# Swapping antibody residues against a Sinomonas HPt domain-containing protein

The target, an HPt domain-containing protein from Sinomonas: MTVSEGDHKHPPPGSPLLDPRVLRELAEDVGAPAAASFAREFAGMWPRRRTALARALAHDDADGAMEAVLSMRVSSAMVGARRLEELAAQLETSLRTRGLAGAAPYVEDVEHCGEETAHVLSAQSESGHHPW

The starting antibody Fv, numbered sequentially along each chain: VH: QITLKESGPTLVKPTQTLTLTCTFSGFSLNTPGLTVSWIRQPPGKALEWLALIYASDNKYNNPSLKSRLTVTKDTSKNQVVLTMTNMDPVDTATYYCARFVLFTDSHYWGQGTLVTVSS VL: DIQMTQSPSSLSTSVGDRVTITCRASQGIDDVLAWYQQKPGKAPKLLIYEASKLRSGVASRFSGSGSGTDFTFTISSLQPEDVATYFCQQILLYPYTFGQGTKLEIK

Here is the predicted structure of the unmutated complex.
Amino acid sequence: MTVSEGDHKHPPPGSPLLDPRVLRELAEDVGAPAAASFAREFAGMWPRRRTALARALAHDDADGAMEAVLSMRVSSAMVGARRLEELAAQLETSLRTRGLAGAAPYVEDVEHCGEETAHVLSAQSESGHHPW
Amino acid sequence: QITLKESGPTLVKPTQTLTLTCTFSGFSLNTPGLTVSWIRQPPGKALEWLALIYASDNKYNNPSLKSRLTVTKDTSKNQVVLTMTNMDPVDTATYYCARFVLFTDSHYWGQGTLVTVSS
Amino acid sequence: DIQMTQSPSSLSTSVGDRVTITCRASQGIDDVLAWYQQKPGKAPKLLIYEASKLRSGVASRFSGSGSGTDFTFTISSLQPEDVATYFCQQILLYPYTFGQGTKLEIK
């Protein structure tokens, strides 16, 4: 059987990049400065989350890859990064069912989505316009 | 055998646009997670990372230069192209393209091409 | 941007001596750091990745250590062919920045 494009792709994410309600509710609970700090912390940690996944894949470390993906999904949920959360959930399932080969269709999309998310959250948390 | 080679003009005038081509063999830029990067080195100075491009056309430019840099690829020709606008004498440097697989020892550099920016 | 500061900027020593070069990052980069050797007119060659992992085919006299902000590169017994400029690079955060280099010479 020849490998087709469909075997190496995943469904496009349908979620918005960010759900501003998540950080808005946090700001209502703990104050806008603390919520902004939380968003900034997510953005600051993204390079480490990206590299944890990349390193695990380069080292054929299936457990490390799963741990990195779970960390991405959980942290994305906490800041309302819905698209990254959705991609991470899909990748988690693919790793569970296909092992390390399941990561290949997701790597670039997860990295791109994470970079975009971190950039937006970093810019919003400084003193600019918030959608929350 | 993996090789990369930079080609393009060796002399440009201030304000002109520089276009450099990286032609590579021994790998395909269709491998997920693999990047081709552009890096420069002014004579006697530190290396400076300029940009990279992925198989998916995702790109990251050095923020200090991002409005001046464009990176594109032609997978059918095994080429990556750097375009840099509004050249200035301070941009005189050896320009390298390189292929990296992060967190491995799989790093390959082109030989570099010296670009002089002078009136 | 993460600034990478190398020390010393140049070093002159004898064949057989132990060489130590340091690299300091302006903020924590874990172990996401590489060391390169560059000879005049040539592209850099990777020696060490992930702060301490030796590239396949690189001589065992080369080593690296450190994490966080402070990193050390060592040549245990300097050989004549080791005359070069050495650079560190952080690969945690775009833009991937390099140290300014350490020029190594033999007396």
């Amino acid at each position: 059987m020849t490998v087709s494009e469909g075997d190496h792709k995943h469904p496009p994410p349908g979620s918005p990049l960010l759900d501003p309600r998540v950080l808005r509710e946090l700001a209502e609970d703990v104050g806008a400065p603390a919520a902004a700090s939380f968003a900034r912390e997510f953005a600051g940690m993204w390079p480490r989350r990206r590299t944890a996944l990349a390193r695990a894949l380069a080292h054929d470390d299936a457990d490390g890859a799963m741990e990195a993906v779970l960390s991405m999904r959980v942290s994305s949920a906490m800041v309302g990064a819905r698209r990254l959360e959705e991609l991470a959930a899909q990748l988690e399932t693919s790793l569970r069912t296909r092992g390390l080969a399941g990561a290949a269709p997701y790597v670039e999309d997860v990295e791109h989505c994470g970079e975009e998310t971190a950039h937006v959250l970093s810019a919003q948390s400084e003193s600019g316009h918030h959608p929350w | 055998q993996i090789t990369l080679k930079e080609s393009g003009p060796t002399l440009v005038k201030p304000t002109q646009t520089l276009t450099l081509t990286c032609t590579f063999s021994g790998f395909s830029l269709n491998t997920p997670g693999l990047t081709v990067s552009w890096i420069r080195q002014p004579p006697g100075k530190a290396l400076e990372w300029l940009a990279l491009i992925y198989a998916s056309d995702n790109k990251y430019n050095n923020p200090s230069l991002k409005s001046r840099l464009t990176v594109t690829k032609d997978t059918s020709k095994n080429q990556v192209v750097l375009t840099m606008t509004n050249m200035d004498p301070v941009d005189t440097a050896t320009y390298y393209c390189a292929r990296f697989v992060l967190f491995t020892d799989s790093h390959y550099w082109g030989q570099g091409t010296l670009v002089t920016v002078s009136s | 941007d993460i600034q990478m500061t190398q020390s010393p900027s140049s070093l002159s020593t004898s064949v057989g001596d132990r060489v130590t070069i340091t690299c300091r990052a302006s903020q924590g980069i874990d172990d996401v750091l590489a060391w390169y050797q560059q000879k005049p007119g040539k592209a850099p060659k990777l020696l060490i990745y992930e702060a301490s992992k030796l590239r396949s085919g690189v001589a065992s006299r080369f080593s690296g250590s450190g994490s966080g902000t402070d990193f050390t590169f060592t040549i245990s017994s300097l050989q004549p062919e080791d005359v070069a400029t050495y650079f560190c690079q952080q690969i945690l955060l775009y833009p991937y920045t390099f140290g300014q280099g350490t020029k190594l010479e033999i007396k």

All structures and binding effects described here were predicted by computer, and none was measured.

## Step 1: VH p.Asn58Thr + VL p.Glu50Gln

The first step put a branched threonine in CDR-H2 and removed a negative charge from CDR-L2. Neither old residue had known contacts, since the starting design could not be placed reliably on the target. Binding-wise, the variant was predicted to be impaired. Its placement was also uncertain, and the starting design remained the parent, the best design so far.

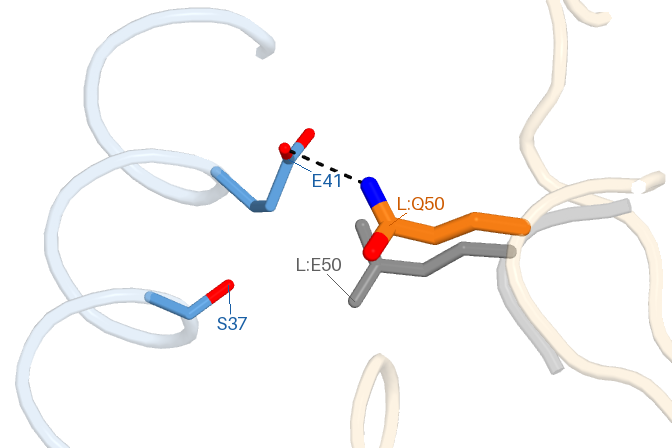
VL p.Glu50Gln near target Ser37 and Glu41, with the old binder laid onto the new pose (old side chain gray, new one orange, target residues blue). In every panel, a dashed line is a polar contact in that particular model; only those that persist from model to model count as bonds in the text.

## Step 2: VH p.Pro32Val

Valine replaced a CDR-H1 proline that had no assignable partner. With this swap introduced, the computed affinity fell. Losing proline's ring can loosen a loop, but no dependable complex emerged to support that explanation.

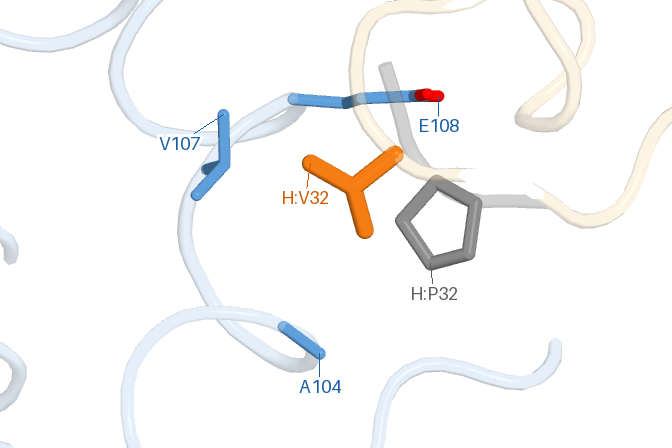
VH p.Pro32Val with target Ala104, Val107 and Glu108.

## Step 3: VL p.Asp31Glu

VL Asp31, in CDR-L1, likewise had no established contacts. Consider its swap to glutamate, which tended to worsen predicted binding. The charge was kept on a longer side chain, but the binding mode stayed unresolved.

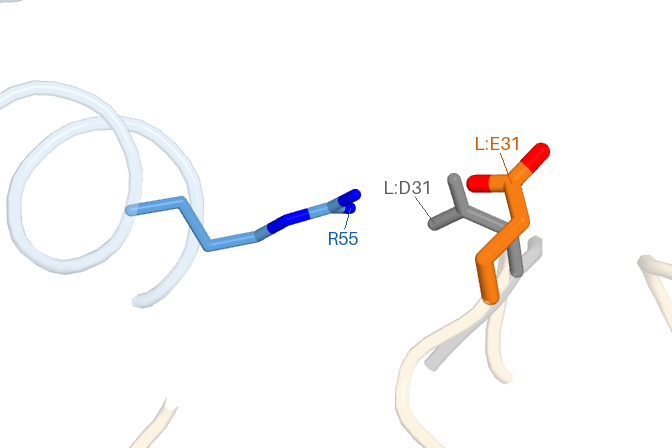
VL p.Asp31Glu with target Arg55.

## Step 4: VL p.Asp31Asn

The same aspartate next became asparagine, similar in shape but neutral. Our model suggested that this hindered recognition of the target. There were again no trustworthy contacts to explain why.

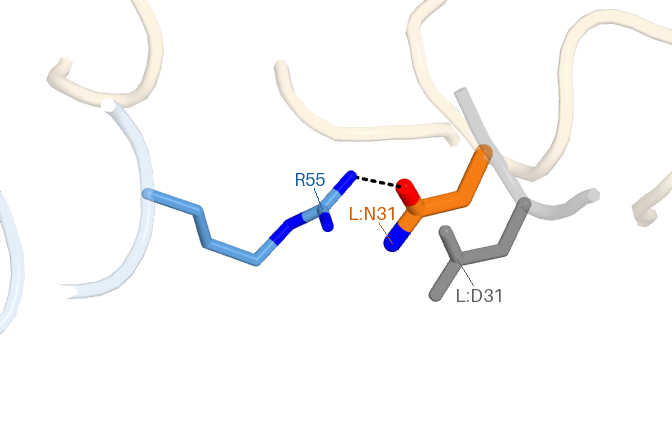
VL p.Asp31Asn with target Arg55.

## Step 5: VL p.Glu50Asp + VL p.Tyr94Asp

This step shortened an acid in CDR-L2 and traded a CDR-L3 aromatic ring for an acid, both at positions with unknown partners. These swaps in the binder were expected to lower affinity for the target. The pose remained doubtful, and neither swap could be singled out.

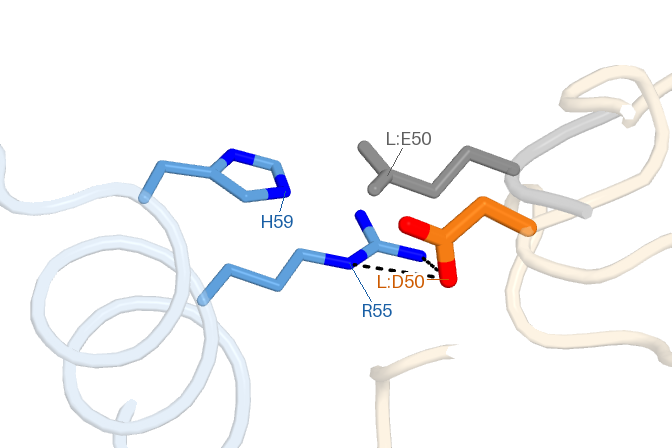
VL p.Glu50Asp with target Arg55 and His59.

## Step 6: VH p.Ser56Ala + VL p.Asp30Ser

Here CDR-H2 lost a hydroxyl and CDR-L1 a negative charge, neither with a defined contact. Binding-wise, the pair was modelled as impaired. The Fv still lacked a convincing placement, leaving the cause open.

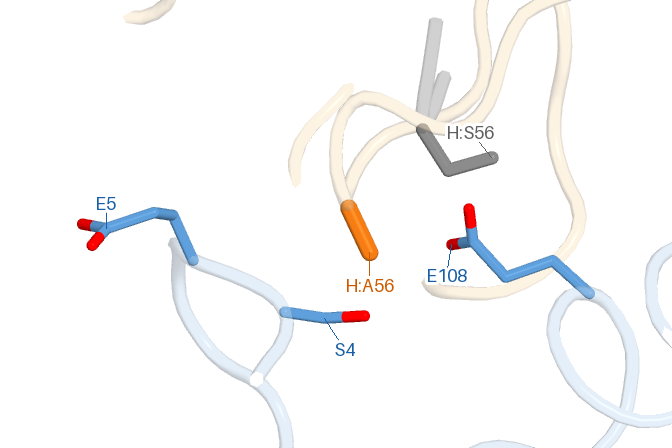
VH p.Ser56Ala with target Ser4, Glu5 and Glu108.

## Step 7: VH p.Asn58Asp

VH Asn58, its partners still unknown, was exchanged for its acidic counterpart. With aspartate introduced, the predicted affinity dropped. No reliable interface appeared, and the starting design was still the parent.

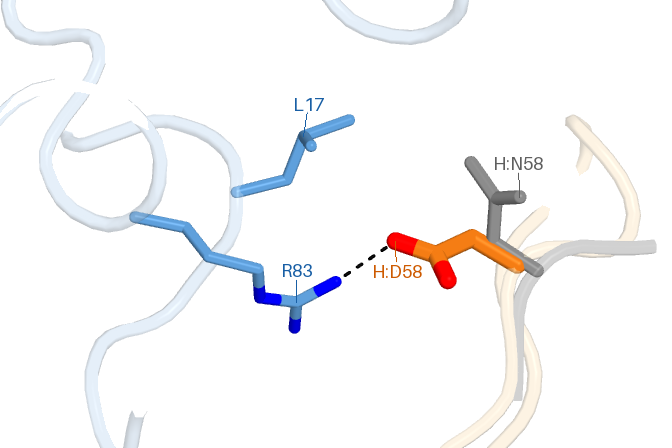
VH p.Asn58Asp near target Leu17 and Arg83, with the old binder laid onto the new pose.

## Step 8: VH p.Tyr54Arg

VH Tyr54 was another CDR-H2 residue without assignable contacts. Consider its replacement by a long, positively charged arginine, which improved predicted binding greatly.

The Fv now had a credible pose, in which VH Arg54 lay against target Glu108 and formed a salt bridge with target Glu111. Those glutamates sit about one helical turn apart, and a positive charge beside them probably supplied an anchor that tyrosine could not. This variant became the parent.

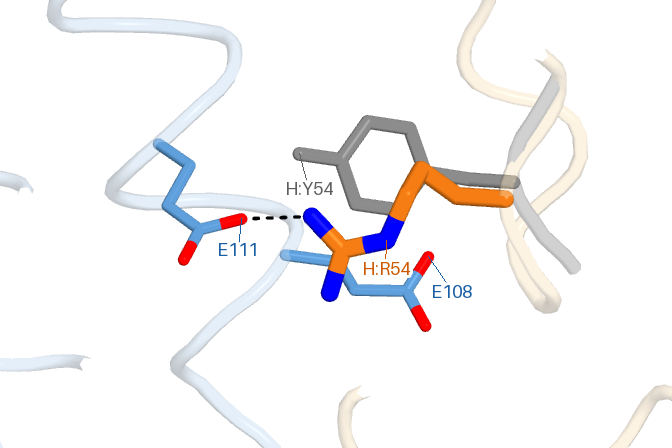
VH p.Tyr54Arg with target Glu108 and Glu111.

## Step 9: VL p.Val32Gly

This swap removed a CDR-L1 side chain that only grazed target Thr51 and Arg55. Our model suggested that it hindered recognition. Glycine made no lasting contact with the target. Valine may have filled useful space or kept the loop in shape, and it was retained.

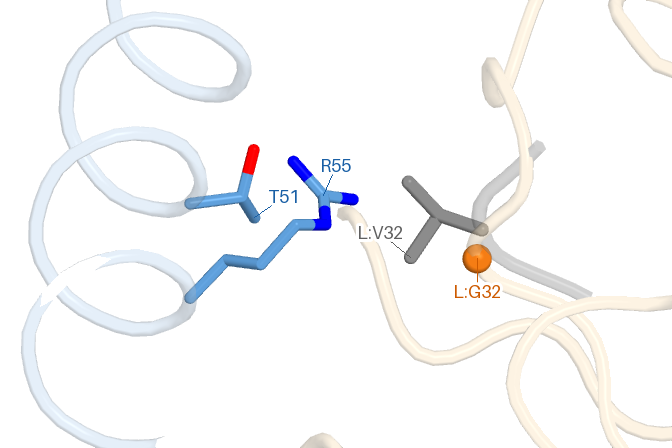
VL p.Val32Gly with target Thr51 and Arg55.

## Step 10: VH p.Ser56Lys

Lysine replaced a CDR-H2 serine that rested on target Glu108 and hydrogen-bonded to it through both side chain and backbone. This swap in the binder was expected to raise affinity by a wide margin.

VH Lys56 kept the packing and the backbone bond. It also reached target Asp109, packing against it and forming a salt bridge, and hydrogen-bonded to the backbone of target Pro105. Nearby, the backbone of VH Ala55 gained a bond to target Glu108, while VH Asn58 switched from that glutamate's backbone to its side chain. Lysine's reach and charge likely let the loop engage more of the acidic patch. It joined VH Arg54 in the parent.

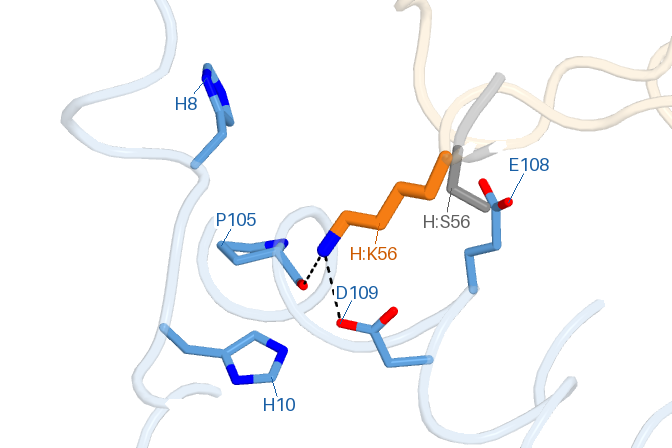
VH p.Ser56Lys with target His8, His10, Pro105, Glu108 and Asp109.

## Step 11: VH p.Asp57Gly

Glycine took the place of the next CDR-H2 residue, an aspartate in marginal contact with target Glu108. Binding-wise, the variant was predicted to be impaired. VH Gly57 merely brushed target Gly6 and Glu108, so the contacts explained little. Added loop flexibility may have outweighed any benefit of removing an acid near an acidic surface.

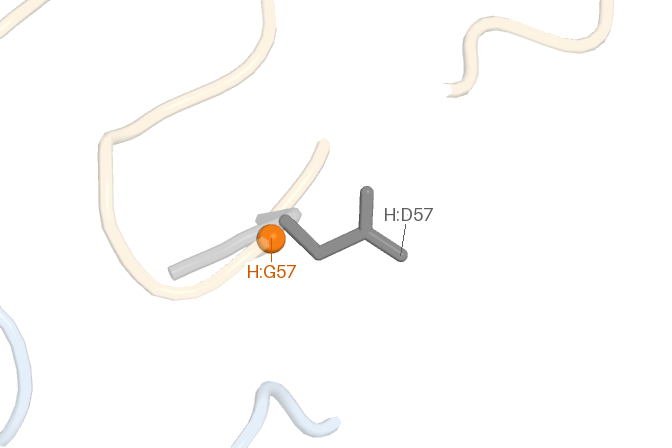
VH p.Asp57Gly, with no target residue close enough to be drawn.

## Step 12: VL p.Tyr96Asp

In CDR-L3, a tyrosine that lightly touched target Arg50 became aspartate. With this swap introduced, the computed affinity fell sharply.

VL Asp96 found no steady partner, not even that arginine, and the pose shifted. VH Lys56 stopped packing against target Asp109, VH Tyr60 lost its hydrogen bond to target His112, and the backbone of VH Phe103 lost its bond to target His59. Such distant effects suggest that the ring helped position the two variable domains on the target.

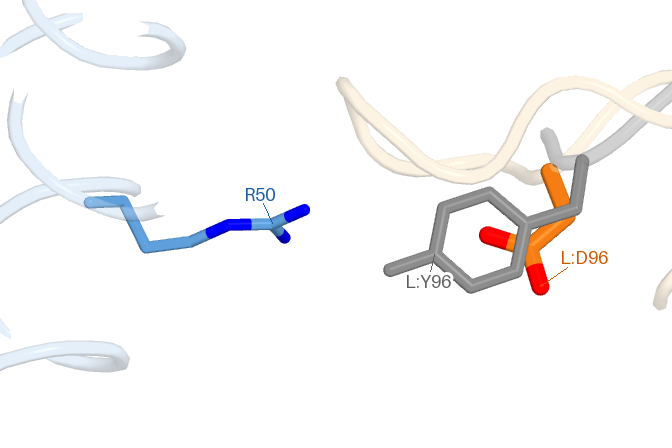
VL p.Tyr96Asp with target Arg50.

## Step 13: VL p.Asp31Tyr

Tyrosine replaced VL Asp31, which in this parent formed a salt bridge with target Arg55. Consider this swap, which tended to worsen modelled binding. The ring lay against the arginine, but packing apparently did not make up for the lost charge pair. Glutamate and asparagine had also fared worse in the starting design, so both aspartate's charge and its short length may matter.

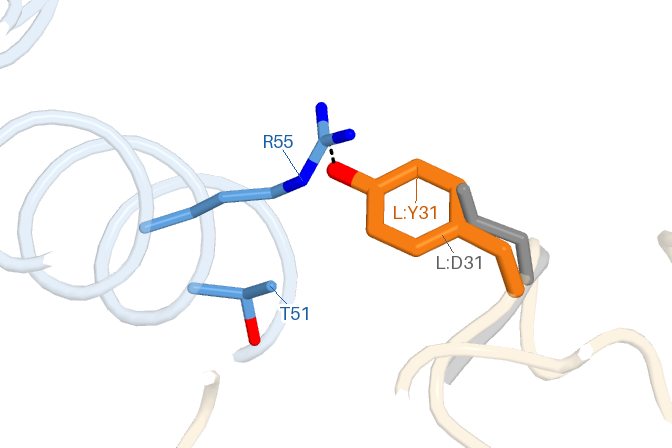
VL p.Asp31Tyr with target Thr51 and Arg55.

## Step 14: VH p.Arg54Gln + VH p.Lys56Arg

This step changed the CDR-H2 residues that formed salt bridges with target Glu111 and Asp109, respectively. Our model suggested that the pair severely hindered recognition.

The Fv adopted a different pose. VH Gln54 packed against target Val74 and hydrogen-bonded to its backbone. VH Arg56 paired with target Glu85 but also pressed against the like-charged target Arg82. Losing the VH Arg54 anchor is a plausible cause, although the swaps were not tested separately.

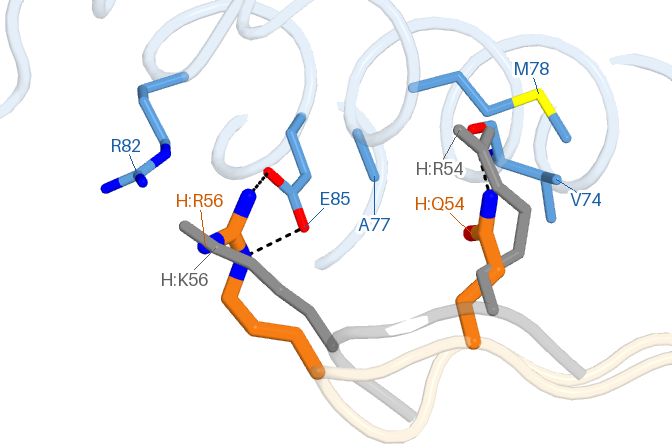
VH p.Arg54Gln + VH p.Lys56Arg near target Val74, Arg82 and Glu85, with the old binder laid onto the new pose.

## Step 15: VH p.Arg54Tyr + VL p.Gly28Leu

VH Arg54, the partner of target Glu108 and Glu111, reverted to tyrosine. Leucine also replaced a CDR-L1 glycine whose backbone hydrogen-bonded to target Arg48. These swaps in the binder were expected to lower affinity drastically.

The pose again changed, with VH Tyr54 against target Ala77 and VL Leu28 against target Arg48, without the backbone bond. This fits the idea that VH Arg54 held the Fv at the acidic patch, though the leucine may have contributed. The parent was unchanged.

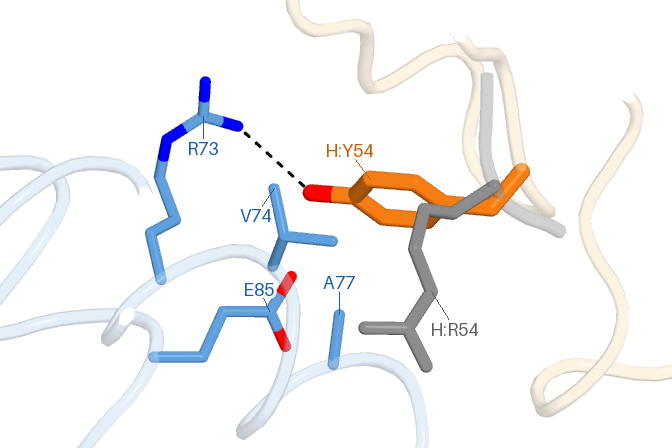
VH p.Arg54Tyr near target Arg73, Val74, Ala77 and Glu85, with the old binder laid onto the new pose.

## Step 16: VH p.Asn58Tyr + VL p.Leu93Ser

Tyrosine replaced VH Asn58, which hydrogen-bonded to target Glu108 and rested on target His112. Serine replaced VL Leu93, which skimmed target Pro47 and Arg50 from CDR-L3. Binding-wise, the variant was predicted to be improved.

VH Tyr58 hydrogen-bonded to target His10 and Asp109, and packed against both as well as target Glu108 and His112. VL Ser93 settled against target Pro47, and its neighbour VL Leu92 gained packing with target Arg48. The tyrosine probably spanned the target's helix and N-terminal loop as the shorter threonine and aspartate could not, while the small serine may have let CDR-L3 sit closer. Neither swap could be credited alone, and both entered the parent.

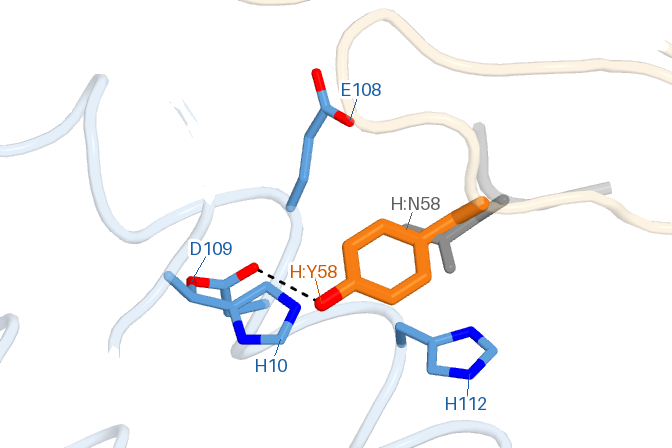
VH p.Asn58Tyr with target His10, Glu108, Asp109 and His112.

## Step 17: VH p.Pro32Val

The swap from step 2 recurred, now with the proline resting on target Ala104. With valine introduced, the predicted affinity held roughly steady. Valine made the same contact, suggesting that either small nonpolar residue served in this pose, although the swap had fared worse in the starting design. The parent kept its proline.

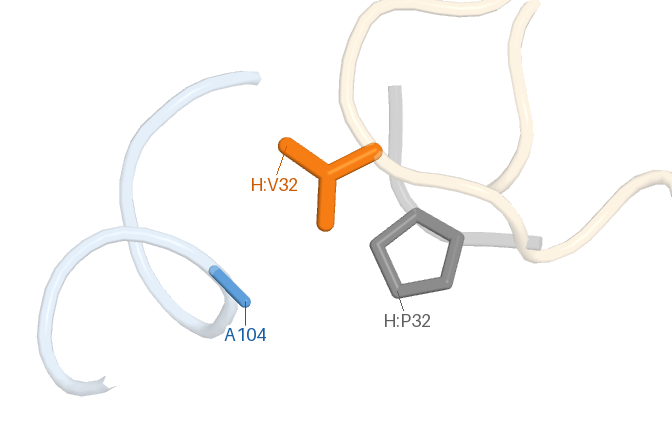
VH p.Pro32Val with target Ala104.

## The resulting design

The best design came from step 16 and carried VH p.Tyr54Arg + VH p.Ser56Lys + VH p.Asn58Tyr + VL p.Leu93Ser. It had a confidently modelled interface and was predicted to bind far better than the starting Fv.

Its sequence: VH: QITLKESGPTLVKPTQTLTLTCTFSGFSLNTPGLTVSWIRQPPGKALEWLALIRAKDYKYNNPSLKSRLTVTKDTSKNQVVLTMTNMDPVDTATYYCARFVLFTDSHYWGQGTLVTVSS VL: DIQMTQSPSSLSTSVGDRVTITCRASQGIDDVLAWYQQKPGKAPKLLIYEASKLRSGVASRFSGSGSGTDFTFTISSLQPEDVATYFCQQILSYPYTFGQGTKLEIK

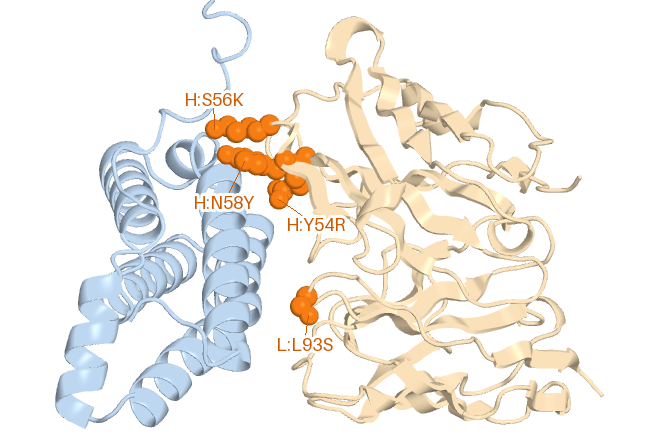
The whole final complex, with the target pale blue, the binder pale orange and the side chains that differ from the start as orange spheres.

## What this target wants from a binder

The predictions favored long, positive side chains in CDR-H2, facing target Glu108, Asp109 and Glu111. VH Arg54 and VH Lys56 had the clearest support, since each brought a large predicted gain as a single swap. Aromatic residues extended the modelled interface: VH Tyr58 reached target His10 and His112, VH Tyr60 met target His112 and Glu115, and VH Phe103 covered target Thr51, Ala54 and Arg55. The last two were never varied.

The target's basic patch favored the opposite charge. VL Asp30 paired with target Arg48, and VL Asp31 and Glu50 with target Arg55. In CDR-L3, VL Leu92, Ser93 and Tyr94 supplied packing, and VL Tyr96 ended up hydrogen-bonded to target Arg50.

The predictions argued against giving up VH Arg54, replacing the short acid VL Asp31, or turning VL Tyr96 into aspartate. They also disfavored glycine in place of VL Val32 or VH Asp57, a reminder that a side chain with little target contact may still support the loop around it.